An aspartate on a helix of Colicin-D marks this binding site: in the starting model, a run of glycines from a nanobody (VHH) meets it with backbone hydrogen bonds. Around it lies a mostly helical surface of acidic, basic and nonpolar side chains. All structures and outcomes here are computed rather than measured, and real binding may differ.

The Colicin-D target sequence: MSMDLINLARRFSNSVVSAEAFADTYIAQWSNERDTDRLKHDETNISECASSIFVLADSFNPDANRRESELDEKHLKLEVQSTLRKFNLD

The starting nanobody: EVQLVESGGGVVQPGGSLRLSCAASGFTVSSYAMYWYRQAAGIERELIATIFRSGSTDYVDSVKGRFTISRDNSENTMYLQMNSLRAEDTGLYYCARYIRGGGGDFYWGQGTLVTVSS

Co-folded model of the target and the binder:
């Protein structure tokens, strides 16, 4: 359920989980919910927030060879925090 | 070129065990989170197990305590040990690696068939 994804993002925002564990877990859960058609059952606000955060997780690269379009841990955290606030889910 | 090749599927009685292998080429298995999915006839593929870059693991409730995901970095291979198999475990099992920046896409193997028959 997308609220589980929001709670995972909150834990990352509060530094309870590492950026790598967050991104790997988020991508797996989001993809599974998409593939089992469960994303359609969430309220629009929650669904939009979860999809926005997926794009951020998808762009995360922990390695120093990251491309210009990719996020490091610090920027990933700032963007996730900003997104949660934008949707009033922080 | 990234390739994933599953093997080890077969026919087994309820309560039996199987060990699946996912041989990887084109990347190092320890550098990525890797996944096992299964697909029963007529339904969507479902995620069942994850091994993270750190080596820590996660499982869906239906397999927790019965299945163990692992990897052997020297063989560049991921495994799924399946114990206490049940009829509902029947299906096509895939290993997968996420495509960074791919918008939700994964590299998939061809799948290996597991049949649990009474």
């Amino acid at each position: 359920m997308s609220m589980d994804l929001i709670n995972l993002a909150r834990r990352f925002s509060n530094s309870v989980v590492s950026a790598e564990a967050f991104a790997d877990t988020y991508i797996a859960q989001w993809s599974n919910e998409r593939d089992t058609d469960r994303l359609k059952h969430d309220e629009t606000n929650i669904s939009e927030c979860a999809s926005s955060i997926f794009v951020l997780a998808d762009s995360f690269n922990p390695d120093a060879n990251r491309r210009e379009s990719e996020l490091d841990e610090k920027h990933l955290k700032l963007e996730v925090q900003s997104t949660l606030r934008k949707f009033n889910l922080d | 070129e990234v390739q994933l090749v599953e093997s080890g599927g077969g026919v087994v009685q309820p309560g039996g065990s199987l060990r699946l292998s996912c041989a990887a080429s084109g990347f190092t298995v320890s550098s990525y989170a890797m996944y096992w999915y299964r697909q029963a006839a007529g339904i969507e593929r479902e995620l069942i197990a994850t091994i993270f870059r750190s080596g820590s693991t996660d499982y869906v409730d239906s397999v927790k305590g019965r299945f163990t995901i692992s990897r052997d970095n020297s063989e560049n291979t991921m495994y799924l040990q399946m114990n206490s198999l049940r009829a509902e475990d029947t299906g096509l099992y895939y290993c997968a690696r996420y495509i960074r920046g791919g918008g939700g896409d994964f590299y998939w193997g061809q799948g290996t068939l597991v049949t649990v028959s009474s």

Numbering is sequential along each chain, not by an antibody scheme. The aspartate is the target's Asp58, and the glycines belong to the binder's third recognition loop, CDR3. The binder's CDR1 rests against target Asp24 and Ala28, while its CDR2 reaches target Glu20, Asp24, Thr25 and Asp63. Each variant is a mutation of the best design so far and is compared with it.

What happens on changing the binder's arginine 100 to histidine? The mutation is disfavored by the calculation and is dropped. In CDR3, Arg100 lies against the target's Asn61 and hydrogen bonds to it. Histidine is shorter and mostly neutral, so it may suit this acidic neighborhood less well. The variant cannot be placed reliably on the target, however, so its contacts are unknown.

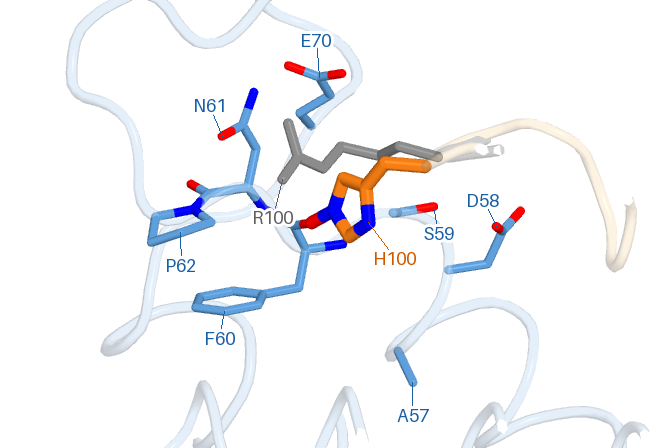
Arginine 100 to histidine near target Asp58, Asn61 and Pro62, with the old side chain gray, the new one orange and target residues blue. The close-ups each come from a single predicted structure, whose polar contacts are dashed; the description keeps to bonds found in a majority of the models.

How does tyrosine 98 to methionine fare? This CDR3 variant is superior by the score and becomes the best design so far. Tyr98 touches the target's Ile27, Phe54 and Asp58, with a hydrogen bond to the last, whereas Met98 settles against target Asp24, Ile27 and Ala28. Binder Gly101 loses its hydrogen bonds to target Asp58, and binder Arg100 gains a salt bridge to target Asp63. A flexible, nonpolar chain may fit this helix face well enough to offset the lost bonds.

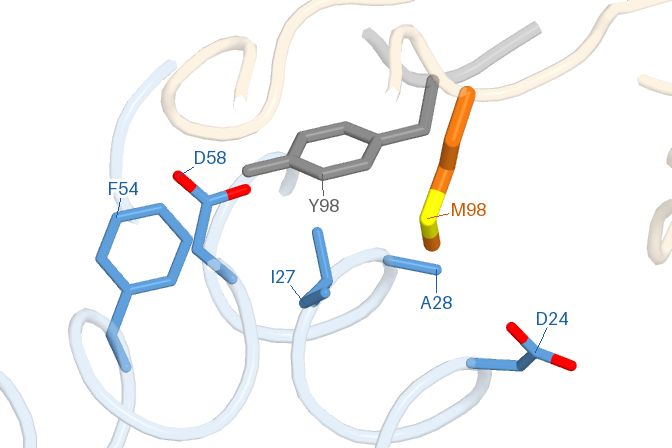
Tyrosine 98 to methionine, with target Asp24, Ile27, Ala28, Phe54 and Asp58.

What does aspartate 105 to alanine do? It is predicted to be harmful and is not kept. In the best design so far, Asp105 of CDR3 forms a salt bridge with the target's Arg34, while alanine makes no lasting contact. That loss is easy to see, but one substitution cannot tell us whether the charge matters or some other property, such as polarity or an influence on loop shape.

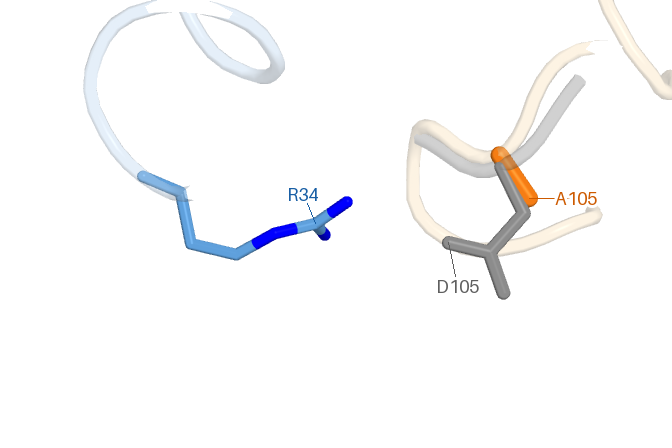
Aspartate 105 to alanine, with target Arg34.

What follows from phenylalanine 52 to glycine, in CDR2? The mutation is predicted to be harmless but brings no clear gain, so phenylalanine stays. Its ring rests on the target's Ala21 and Asp24, whereas glycine only grazes target Glu20 and Asp24. Binder Arg53 loses its salt bridge to target Glu20, and binder Arg100 no longer leans on target Asn61. Meanwhile the binder's Tyr35, Tyr37 and Glu44 gain packing against target Asp24, Asn32 and Arg38, respectively, which may balance the losses.

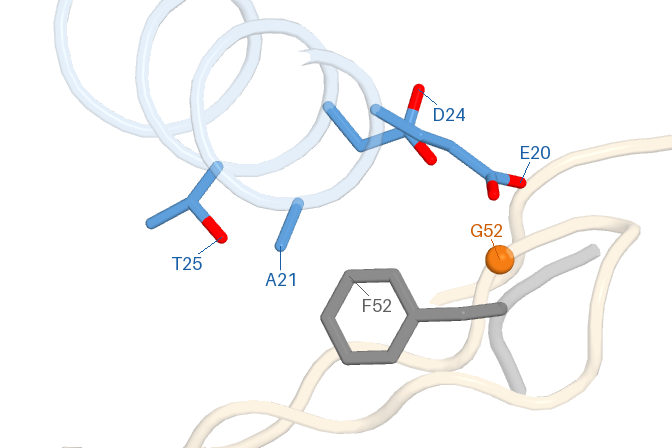
Phenylalanine 52 to glycine, with target Glu20, Ala21, Asp24 and Thr25.

How does the design respond to arginine 100 to lysine? The mutation is expected to reduce affinity greatly and is discarded. Binder Arg100 now touches the target's Asn61 and pairs with its Asp63, but the lysine variant yields no trustworthy arrangement of the complex. Since lysine is also positive, charge alone seems insufficient. Arginine's reach and flat, hydrogen-bonding guanidinium group, which histidine also lacks, may be what counts.

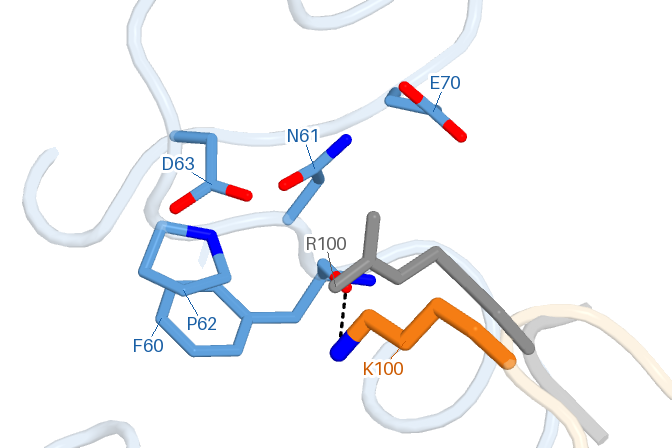
Arginine 100 to lysine, with target Asn61, Pro62 and Asp63.

What is the effect of glycine 104 to glutamine? It is strongly disfavored by the calculation, and glycine remains. The backbone of this CDR3 residue hydrogen bonds to the target's Ser31; with glutamine, the binder's position becomes uncertain. Glycine takes little room and allows backbone angles that other residues resist, and the loop may need either property here.

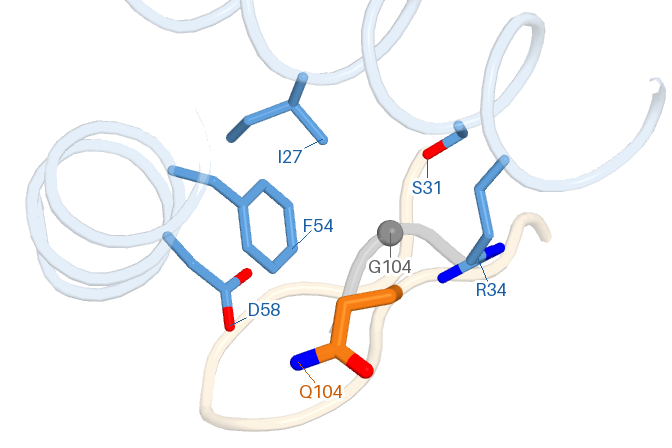
Glycine 104 to glutamine, laid onto the earlier design's pose, with target Ile27, Ser31, Arg34, Phe54 and Asp58.

Where does methionine 98 to histidine lead? The variant is inferior by the score, so methionine is retained. His98 still touches the target's Ile27 but trades target Asp24 and Ala28 for packing and a hydrogen bond with Asp58, much like the original tyrosine. Binder Gly101 regains its backbone bond to that aspartate, and binder Arg53 gains packing against target Glu20. However, binder Arg100 loses its salt bridge, and binder Gly103 and Gly104 lose backbone bonds to target Arg34 and Ser31, respectively. Both polar rings seem to draw CDR3 into a less favorable arrangement.

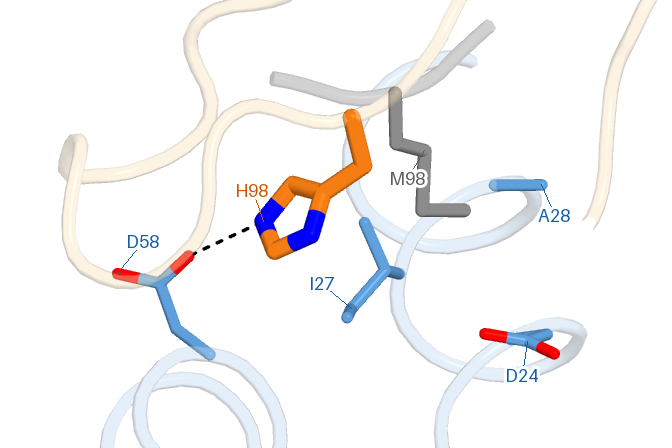
Methionine 98 to histidine, with target Asp24, Ile27, Ala28 and Asp58.

What about arginine 53 to serine? This CDR2 mutation is predicted to be very harmful and is set aside. Arg53 forms salt bridges with the target's Glu20, on a helix, and Asp63, in a loop. Serine has neither the charge nor the length to link them, a likely explanation, although the variant gives no dependable model to inspect.

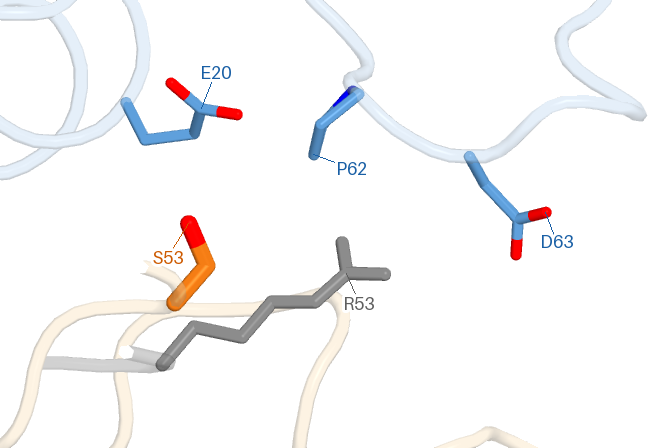
Arginine 53 to serine, with target Glu20, Pro62 and Asp63.

How does aspartate 105 to threonine compare? It is favored by the calculation and joins Met98 in the best design so far. Like alanine, threonine gives up the salt bridge to the target's Arg34 and makes no persistent contact, so the contacts do not explain their opposite outcomes. The bridge appears dispensable, and threonine's branched, polar side chain perhaps supports the loop in a way alanine cannot.

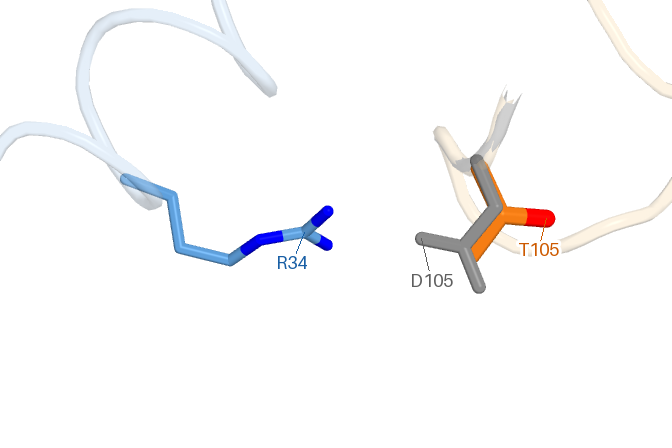
Aspartate 105 to threonine, with target Arg34.

What comes of changing the binder's serine 31 to aspartate? The mutation is expected to reduce affinity and is not carried forward. Neither residue at this CDR1 position holds a contact with the target, so there is no direct explanation. Added negative charge could be unwelcome near an acidic site, even at a distance.

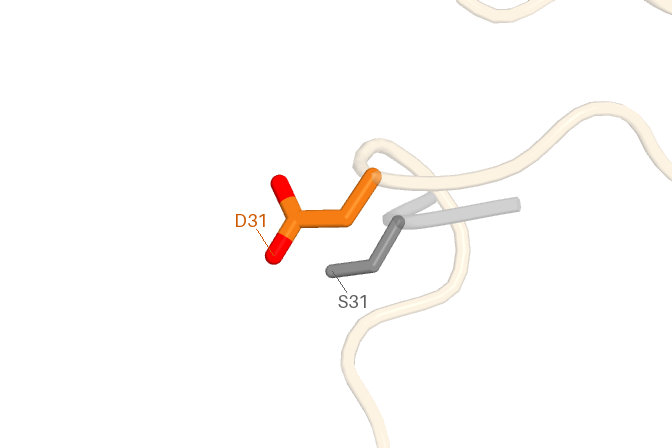
Serine 31 to aspartate in the binder, with no target residue close enough to draw.

What happens with glycine 102 to serine? The mutation is expected to enhance affinity greatly, and it is kept alongside Met98 and Thr105. Gly102 of CDR3 only brushes the target's Asp58, whereas Ser102 makes a backbone hydrogen bond to it. Binder Arg100 also switches its salt bridge from target Asp63 to Asp24. Because the new hydrogen bond comes from the backbone, serine may act by steadying a useful loop shape.

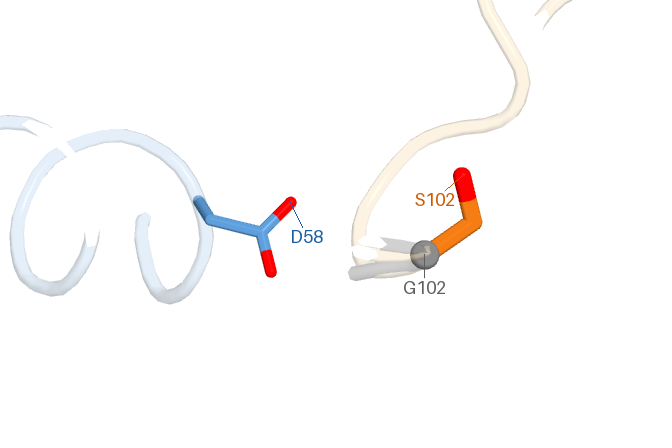
Glycine 102 to serine, with target Asp58.

How does arginine 53 to isoleucine fare? The variant is far inferior by the score, and arginine stays. Binder Arg53 still bridges the target's Glu20 and Asp63, and with isoleucine the prediction settles on no convincing complex. A branched hydrocarbon offers these carboxylates neither charge nor hydrogen bonds, so nonpolar bulk appears to be no substitute.

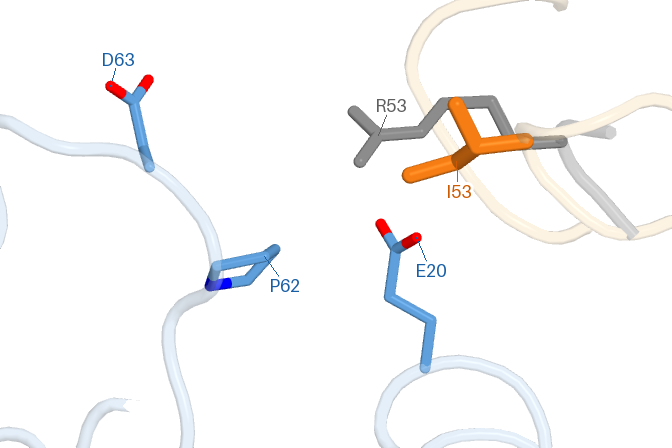
Arginine 53 to isoleucine, with target Glu20, Pro62 and Asp63.

What does glycine 104 to tyrosine do? It is predicted to be very harmful and is dropped. In the best design so far, the backbone of Gly104 hydrogen bonds to the target's Arg34. How the tyrosine variant would sit is unresolved. With both a flexible amide and an aromatic ring faring badly, a need for glycine's small size or backbone freedom looks more likely.

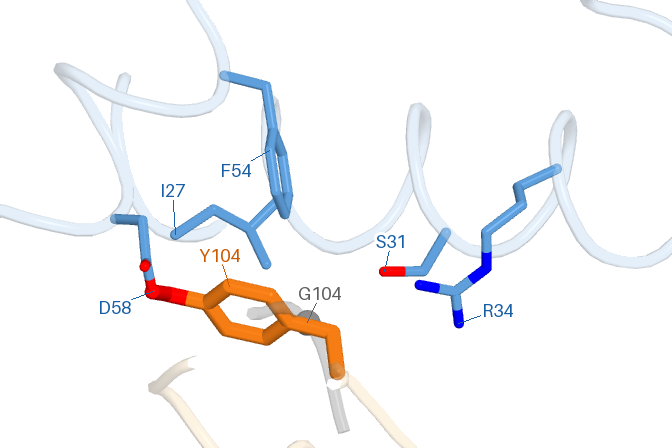
Glycine 104 to tyrosine, with target Ile27, Ser31, Arg34, Phe54 and Asp58.

What is the effect of phenylalanine 106 to aspartate? This CDR3 mutation is strongly disfavored by the calculation and is not kept. Phe106 covers the target's Ala28, whereas Asp106 puts a negative charge near target Asp35. Other contacts shift too: binder Tyr37 and Met98 pick up target Ala28, and binder Arg100 moves from target Pro62 to Ile27, while binder Glu44 and Met98 lose target Thr36 and Asp24, respectively. Charge repulsion and the missing ring probably both contribute.

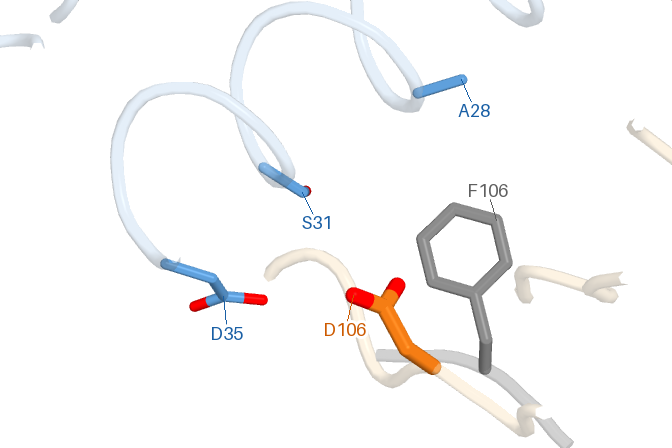
Phenylalanine 106 to aspartate, with target Ala28, Ser31 and Asp35.

Where does arginine 53 to asparagine lead? It is expected to reduce affinity sharply, so the design is unchanged. Arginine's salt bridges to the target's Glu20 and Asp63 are beyond a short, neutral amide, and the modelled complex is too uncertain to interpret. Together with serine and isoleucine, this suggests that the position needs positive charge on a long side chain.

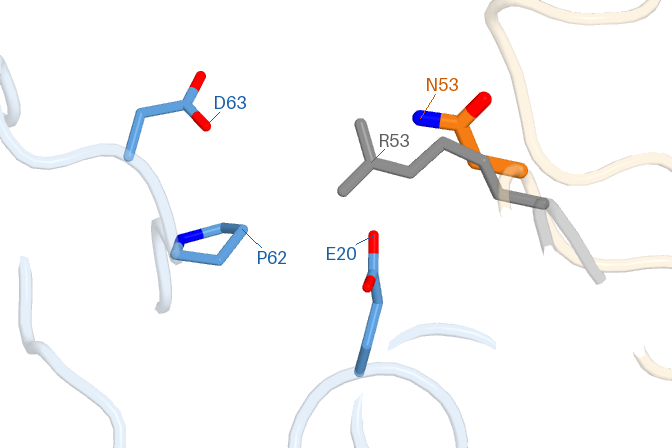
Arginine 53 to asparagine, with target Glu20, Pro62 and Asp63.

How does the design respond to glycine 103 to tryptophan? The variant is about level by the score and is not adopted. Trp103 preserves the glycine's backbone hydrogen bonds to the target's Arg34 and Asp58, and lays its ring against target Phe54 and Val55. This CDR3 position appears to have room for bulk, though the contacts do not explain why the extra packing brings no gain.

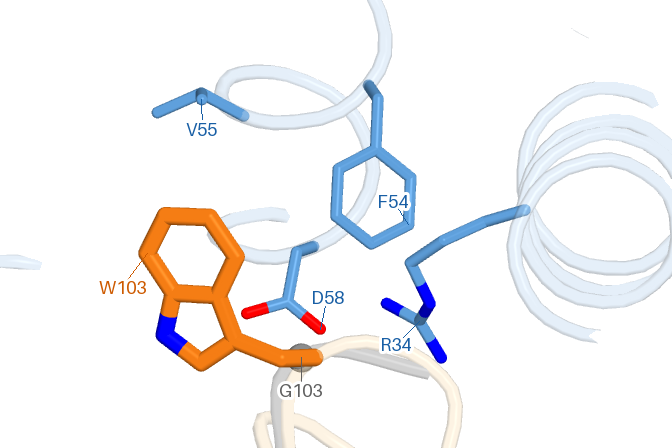
Glycine 103 to tryptophan, with target Arg34, Phe54, Val55 and Asp58.

The best design overall carries tyrosine 98 to methionine, glycine 102 to serine and aspartate 105 to threonine. It is far superior to the start by the score, and its interface is predicted with confidence.

Its sequence: EVQLVESGGGVVQPGGSLRLSCAASGFTVSSYAMYWYRQAAGIERELIATIFRSGSTDYVDSVKGRFTISRDNSENTMYLQMNSLRAEDTGLYYCARMIRGSGGTFYWGQGTLVTVSS

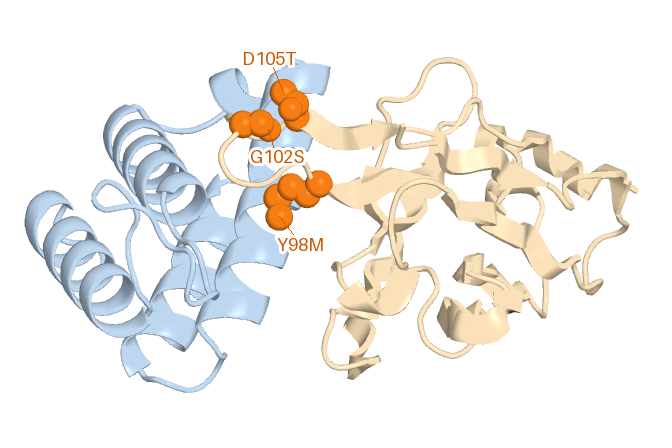
The whole final complex, with the target pale blue, the binder pale orange and the side chains that differ from the start as orange spheres.

The predictions favor a binder that meets this target's acidic residues with arginines: Arg53 between target Glu20 and Asp63, and Arg100 beside target Asp24 and Pro62. They also favor nonpolar cover for the helix face, with Met98 against target Asp24 and Ile27, and Phe106 against target Ala28. The backbone of binder residues 102 to 104 supplies hydrogen bonds to target Asp58 and Arg34, with serine preferred at 102, glycine or tryptophan accepted at 103, and glycine preferred at 104. Threonine is the best residue tried at binder position 105 despite making no lasting contact, and the ring of binder Phe52 appears optional.

In the binder, the predictions argue against replacing either arginine, even with lysine at 100, and against polar rings at 98, large side chains at 104, alanine at 105, and aspartate at 31 or especially 106.